User: How can a small helical binder grip a surface where greasy side chains lie beside arginines and exposed backbone? The target is the transcription elongation factor GreA from Actinomycetota.

Target: MTAENTADQTWLTPQAFERLSKELEHLSGPGRTEIAERIEAARDEGDLKENGGYHAAREEQGKLEARIRELEHLLQNANVSEPDGDESTVTPGKLVTLKMGRRKIEFLLGSREIISEEEKIDVFSEKSPLGAAVNGKKVGDKVEYEAPNGRTIEVTIESAKAY

Starting binder, 80 residues: IRRRELIRLLKERLAELYNGNREEFDELFEKFEEEVGESDDDDDDDRDFFYFFYDNIIYYLKQGDTDRVVELIKMFASLA

In silico complex, binder last:
Amino acid sequence: MTAENTADQTWLTPQAFERLSKELEHLSGPGRTEIAERIEAARDEGDLKENGGYHAAREEQGKLEARIRELEHLLQNANVSEPDGDESTVTPGKLVTLKMGRRKIEFLLGSREIISEEEKIDVFSEKSPLGAAVNGKKVGDKVEYEAPNGRTIEVTIESAKAY
Amino acid sequence: IRRRELIRLLKERLAELYNGNREEFDELFEKFEEEVGESDDDDDDDRDFFYFFYDNIIYYLKQGDTDRVVELIKMFASLA
Repeated sequence: MTAENTADQTWLTPQAFERLSKELEHLSGPGRTEIAERIEAARDEGDLKENGGYHAAREEQGKLEARIRELEHLLQNANVSEPDGDESTVTPGKLVTLKMGRRKIEFLLGSREIISEEEKIDVFSEKSPLGAAVNGKKVGDKVEYEAPNGRTIEVTIESAKAY
Repeated sequence: IRRRELIRLLKERLAELYNGNREEFDELFEKFEEEVGESDDDDDDDRDFFYFFYDNIIYYLKQGDTDRVVELIKMFASLA
């Protein structure tokens, strides 16, 4: 699914899009059925107001439905393509290193959904203030970031490596 | 807006909305306040670093993404 240029799109790899699509199918079908069965089983154990198992199952159902809505929105607005290998330009999927004063900040530009849960990489969305400021810039660019205190902060893009 | 006022405002907003690991949040925020508050008068880099993270923390807080807010506070603490 490819949409025209909009500000609400989230970049995903084909692999992430497929994985998330399978997750949505599972949650929407078998996942709903399983939680409904757990709720029904908990009802059979007695007074629903005092049943901790019932309340836990209902909470899990709420989380499941929230994840389904999140996935539907994400996949509907996905901009799917292979990672860009051009390490001269900051684009989603890049591991970006910035210099701000004496500090260096390293992060993946994009959605956490494109990496596994086990990876400990810091992530900034291309829609976040930081992500929006650097997305599309070139390595070596000096980017002026307007802070909430009215100051202009200079950030230098030191690298944008393919992840 | 003065840096200390922003720190207080951030703490108050996060305390109202955060319902995750409270003990971890309090510990990280205490370190955050120590790093920033001590530098208020003397180090523009620390002040700029704080406002940079504050801006991004507020963005994710407005999205209702409290897990990301905690991750950003941890990132700030690790870099401070």

Advisor: It has to bury nonpolar surface while finding partners for the polar groups. All structures and binding effects here are computed, not measured. Each mutant is compared with the reference, the best design so far.

User: Binder Phe52, in helix 3, rests against target Met100, Ile105, Leu130 and Tyr145. How would p.Phe52Asn fare?

Advisor: Likely far worse than the reference. No reliable complex emerges, probably because a polar amide suits this greasy patch poorly.

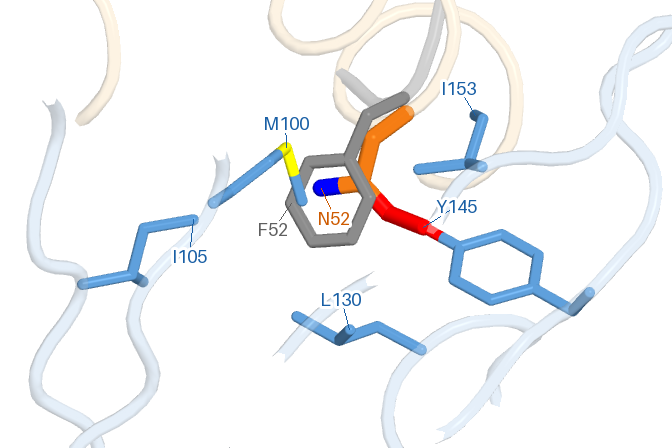
p.Phe52Asn near target Met100, Ile105, Leu130 and Tyr145, with the old side chain gray, the new orange and target residues blue. The close-ups each come from a single predicted structure, whose polar contacts are dashed; the discussion ignores those that don't recur across predictions.

User: Binder Asp44 only grazes target Arg151. Does p.Asp44Glu lose or gain affinity?

Advisor: Neither, by prediction. The longer acid forms a salt bridge with Arg151, perhaps too exposed to add much. Asp44 stays.

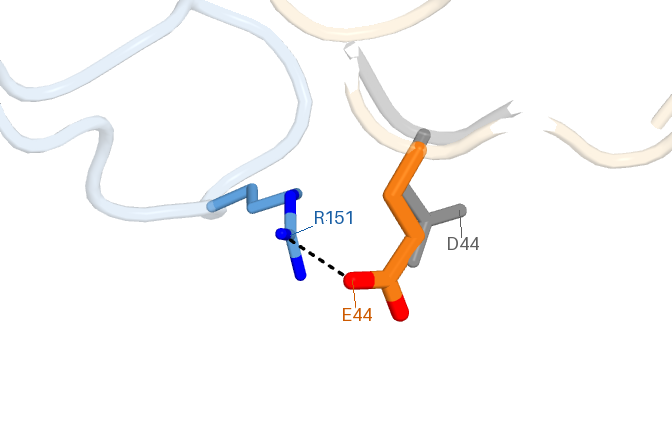
p.Asp44Glu beside target Arg151.

User: Binder Asp48 pairs with target Arg151 and touches Ile153. True or false: p.Asp48Glu binds less well.

Advisor: True, far less well in the prediction, with no dependable pose. The charge is unchanged, so side-chain length probably matters here.

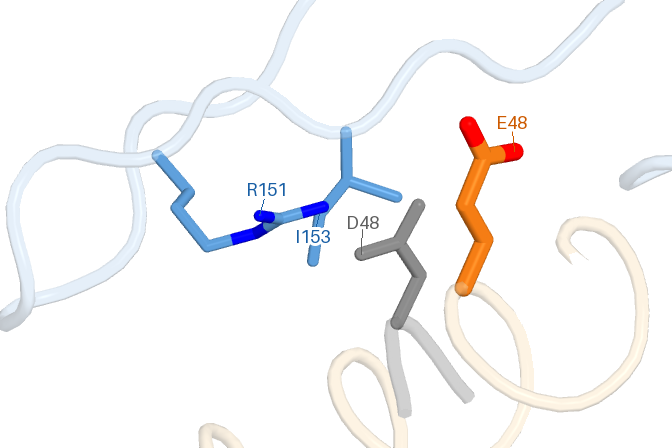
p.Asp48Glu with target Arg151 and Ile153.

User: Back to binder Phe52 and its greasy patch. Could p.Phe52Leu weaken the interaction?

Advisor: Unlikely; it should strengthen it. Leu52 touches target Met100 and Leu130, and binder Phe49 now reaches Met100 too. A smaller, still hydrophobic residue may seat the helix better. This becomes the reference.

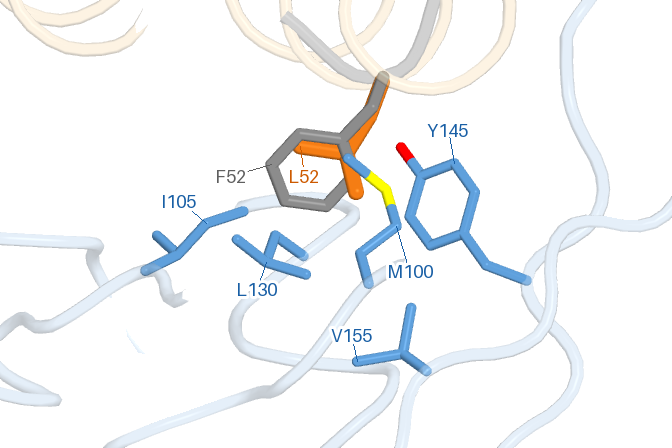
p.Phe52Leu among target Met100, Ile105, Leu130 and Tyr145.

User: Binder Tyr59 lies along target Lys127, Ser128 and Pro129. Does p.Tyr59Trp sacrifice binding strength?

Advisor: No, predicted strength is about the same. The larger ring adds target Ser125, but binder Tyr60 loses target Ser128, possibly offsetting that. Tyr59 stays.

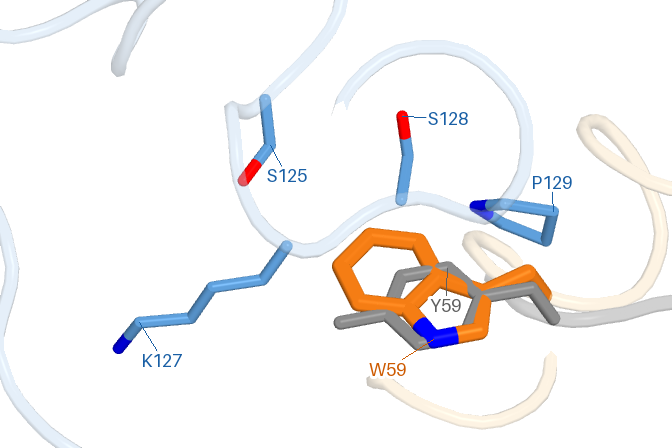
p.Tyr59Trp along target Ser125, Lys127, Ser128 and Pro129.

User: Binder Phe49 touches target Met100 and Arg103. Binder Asn56 meets target Phe124 and Pro129 and hydrogen-bonds to Tyr145 and the Leu130 backbone. With Tyr59 also changed, does p.Phe49Asp + p.Asn56Val + p.Tyr59Asn weaken or strengthen binding?

Advisor: It is predicted to weaken it greatly, leaving no credible pose. Aromatic surface and a hydrogen-bonding amide vanish together, so no single change can be blamed.

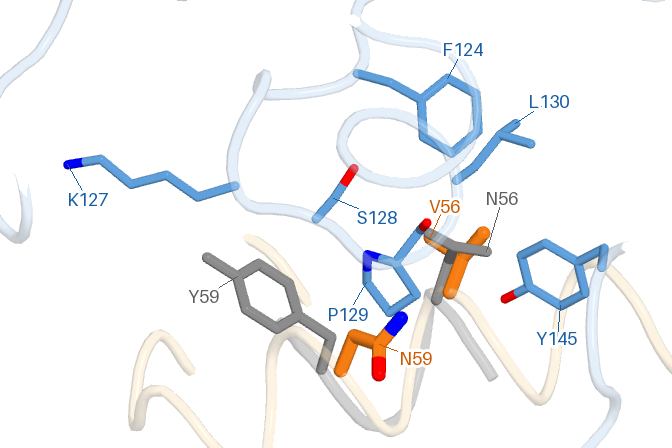
p.Asn56Val + p.Tyr59Asn, laid onto the reference's pose, near target Phe124, Pro129, Leu130 and Tyr145.

User: Binder Leu6 has no consistent target contact, Asp46 pairs with target Arg103, and Tyr51 covers target Pro148 and Asn149. How would p.Leu6Met + p.Asp46Val + p.Tyr51Gly fare?

Advisor: Likely far worse. Met6 reaches Asn149, but Val46 loses the salt bridge and Gly51 merely brushes target Ala147 and Pro148. Glycine may also loosen helix 3, though the causes cannot be separated.

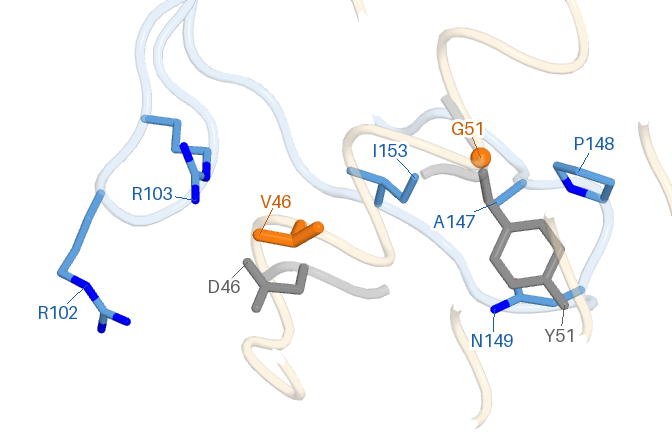
p.Asp46Val + p.Tyr51Gly near target Arg103, Pro148 and Asn149.

User: Binder Asp55 hydrogen-bonds to target Tyr145 and touches Pro129 and Pro148. Leu52 meets target Met100 and Leu130, and Tyr59 lies along Lys127 to Pro129. Is affinity lost or gained with p.Leu52Phe + p.Asp55Ser + p.Tyr59Leu?

Advisor: Lost, by prediction. Phe52 makes broader contact, but Ser55 lacks the hydrogen bond here and Leu59 hardly reaches Pro129. Undoing the earlier gain at 52 plausibly contributes.

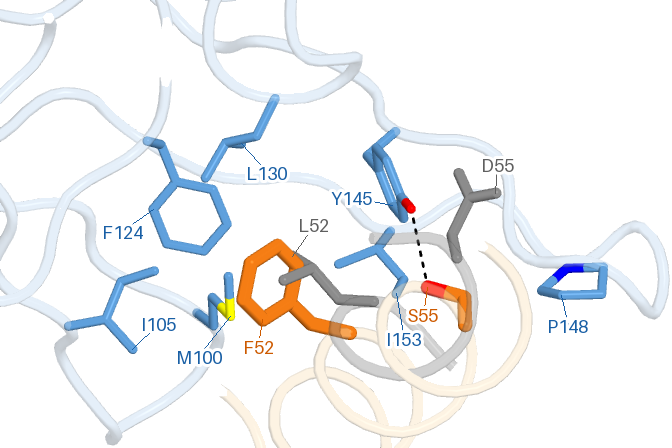
p.Leu52Phe + p.Asp55Ser near target Met100, Leu130, Tyr145 and Pro148.

User: Binder Met75, in helix 4, leans on target Asp122 and Phe124. True or false: p.Met75Ala binds less well.

Advisor: True, and the predicted loss is large. Ala75 only skims Asp122, and binder Leu52 shifts from target Met100 to Ile105. Methionine's reach seems necessary to cover Phe124.

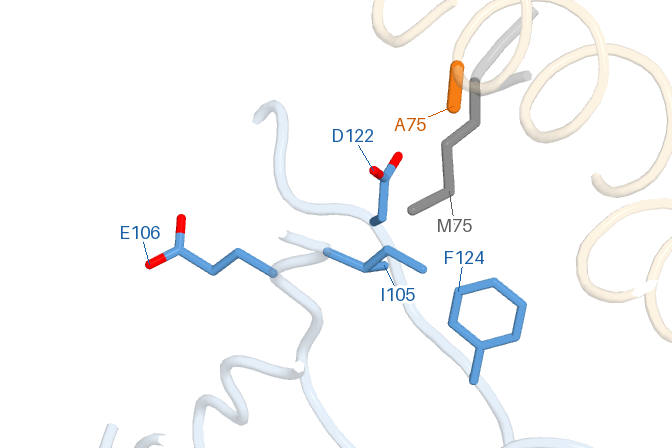
p.Met75Ala near target Asp122 and Phe124.

User: Binder Arg68, also in helix 4, now only brushes target Val123. Could p.Arg68Glu weaken the interaction?

Advisor: Unlikely; it should stay similar. Glu68 forms a salt bridge with target Arg112, which binder Glu71 also touches, but water may compete at this edge. Arg68 stays.

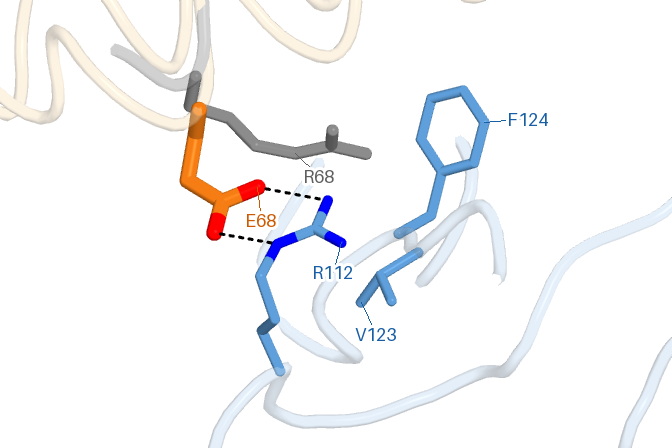
p.Arg68Glu near target Arg112 and Val123.

User: Binder Leu9 and Gly37, in helices 1 and 2, make no lasting target contact, while Asp55 bonds to target Tyr145. Does p.Leu9Phe + p.Gly37Glu + p.Asp55Ser sacrifice strength?

Advisor: No, predicted strength improves, and all three changes enter the reference. Ser55 keeps the Tyr145 hydrogen bond and touches target Pro148, while Phe9 and Glu37 stay off the interface. Removing a partly buried charge or steadying the fold could help, but neither effect is isolated.

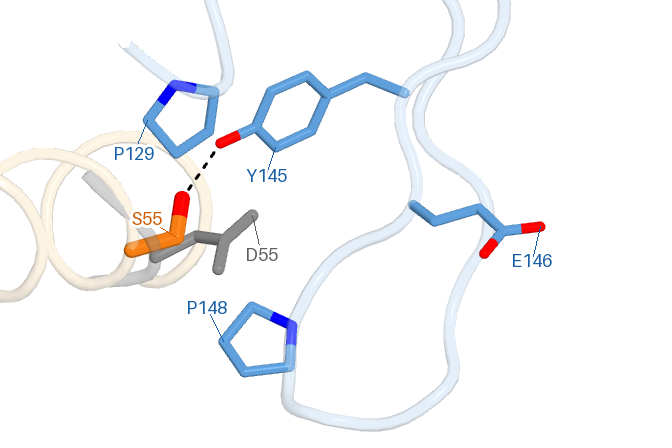
p.Asp55Ser near target Pro129, Tyr145 and Pro148.

User: Binder Phe49 sits against target Met100 and Arg103. Does p.Phe49Val weaken or strengthen binding?

Advisor: It weakens predicted binding sharply. Val49 touches the same residues, so the contacts alone don't explain it. Valine's smaller surface and poorer helix-forming tendency are possible causes.

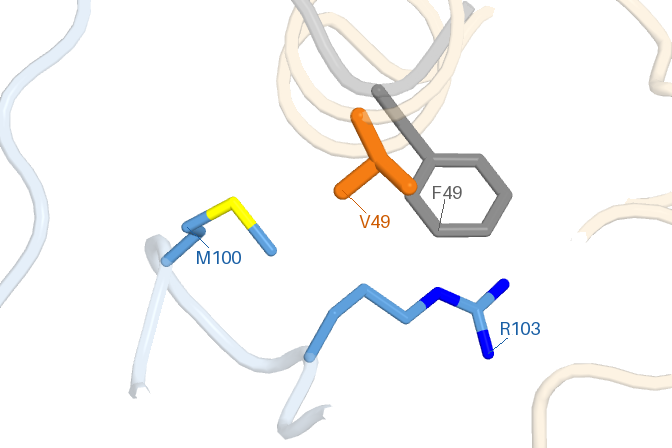
p.Phe49Val against target Met100 and Arg103.

User: Binder Ser55 bonds to target Tyr145 and touches Pro148. How would p.Ser55Ala fare?

Advisor: Likely worse. Ala55 keeps Pro148 but cannot make the side-chain hydrogen bond. New bonds from binder Leu52's backbone to Tyr145 and from binder Asn56 to target Ser128 apparently don't compensate.

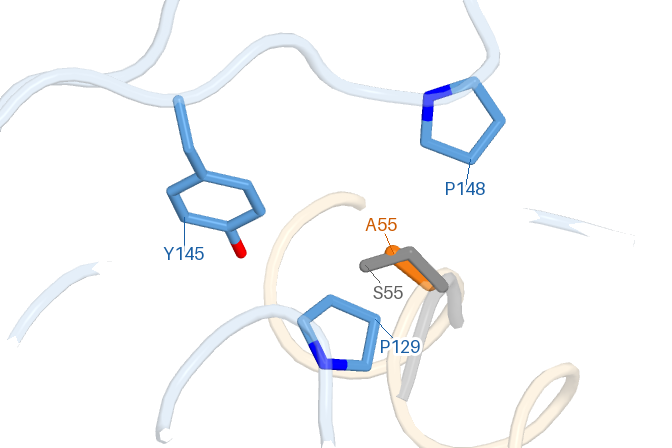
p.Ser55Ala near target Tyr145 and Pro148.

User: Binder Tyr59 still lines target Lys127, Ser128 and Pro129. Does p.Tyr59Phe lose or gain affinity?

Advisor: Neither is expected. Phe59 keeps those contacts, suggesting that the hydroxyl adds little. Tyr59 stays.

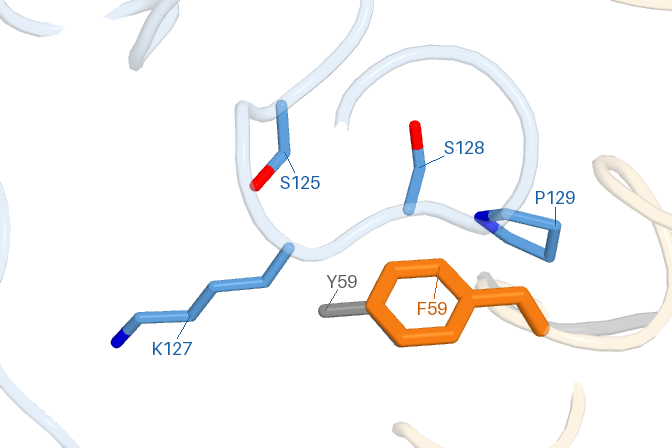
p.Tyr59Phe along target Lys127, Ser128 and Pro129.

User: Take that same Tyr59 in the current reference. True or false: p.Tyr59Trp binds less well.

Advisor: False; it is predicted to bind better and is kept. Trp59 again adds target Ser125, which binder Tyr60 no longer rests against, and binder Asp48 nestles against target Arg151. This change was neutral earlier, so its benefit may depend on the intervening changes at 9, 37 and 55.

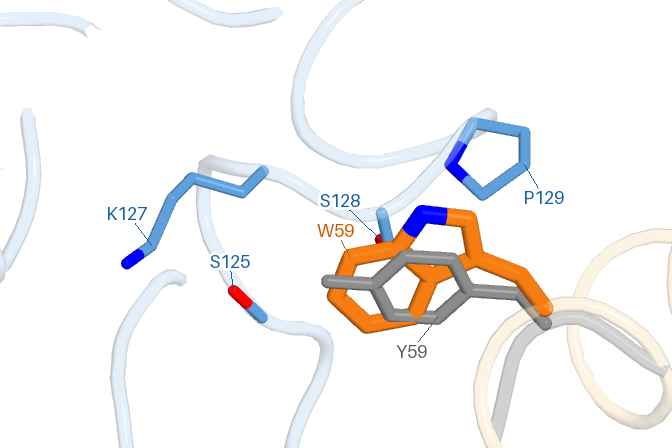
p.Tyr59Trp along target Ser125, Lys127, Ser128 and Pro129.

User: Which design is best overall?

Advisor: The one carrying p.Leu9Phe + p.Gly37Glu + p.Phe52Leu + p.Asp55Ser + p.Tyr59Trp, predicted to bind far better than the start, with a confidently modelled interface.

Final binder: IRRRELIRFLKERLAELYNGNREEFDELFEKFEEEVEESDDDDDDDRDFFYLFYSNIIWYLKQGDTDRVVELIKMFASLA

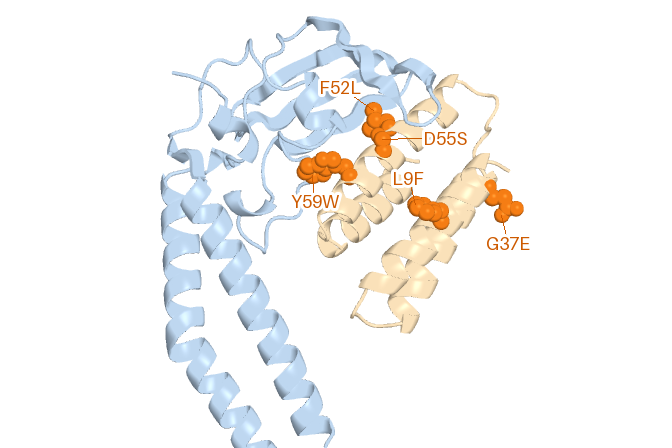
The final complex, with the target pale blue, the binder pale orange and side chains differing from the start as orange spheres.

User: What does this target want from a binder?

Advisor: The predictions favor a hydrophobic core on helix 3, with Phe49 and Leu52 over target Met100, supported by helix 4's long Met75 on target Phe124. Beside it, they favor hydrogen bonds from binder Ser55 and Asn56 to target Tyr145, and an aromatic ring at 59, best as tryptophan in the final setting. Binder Asp48 should stay short and acidic against target Arg151. Binder Asp46 and Tyr51 look worth keeping, although they, like Asn56, were changed only in combination.

The predictions disfavor asparagine at 52, shrinking 49 or 75, lengthening 48 and removing the hydroxyl at 55. Extra salt bridges from 44 or 68 bring no computed gain.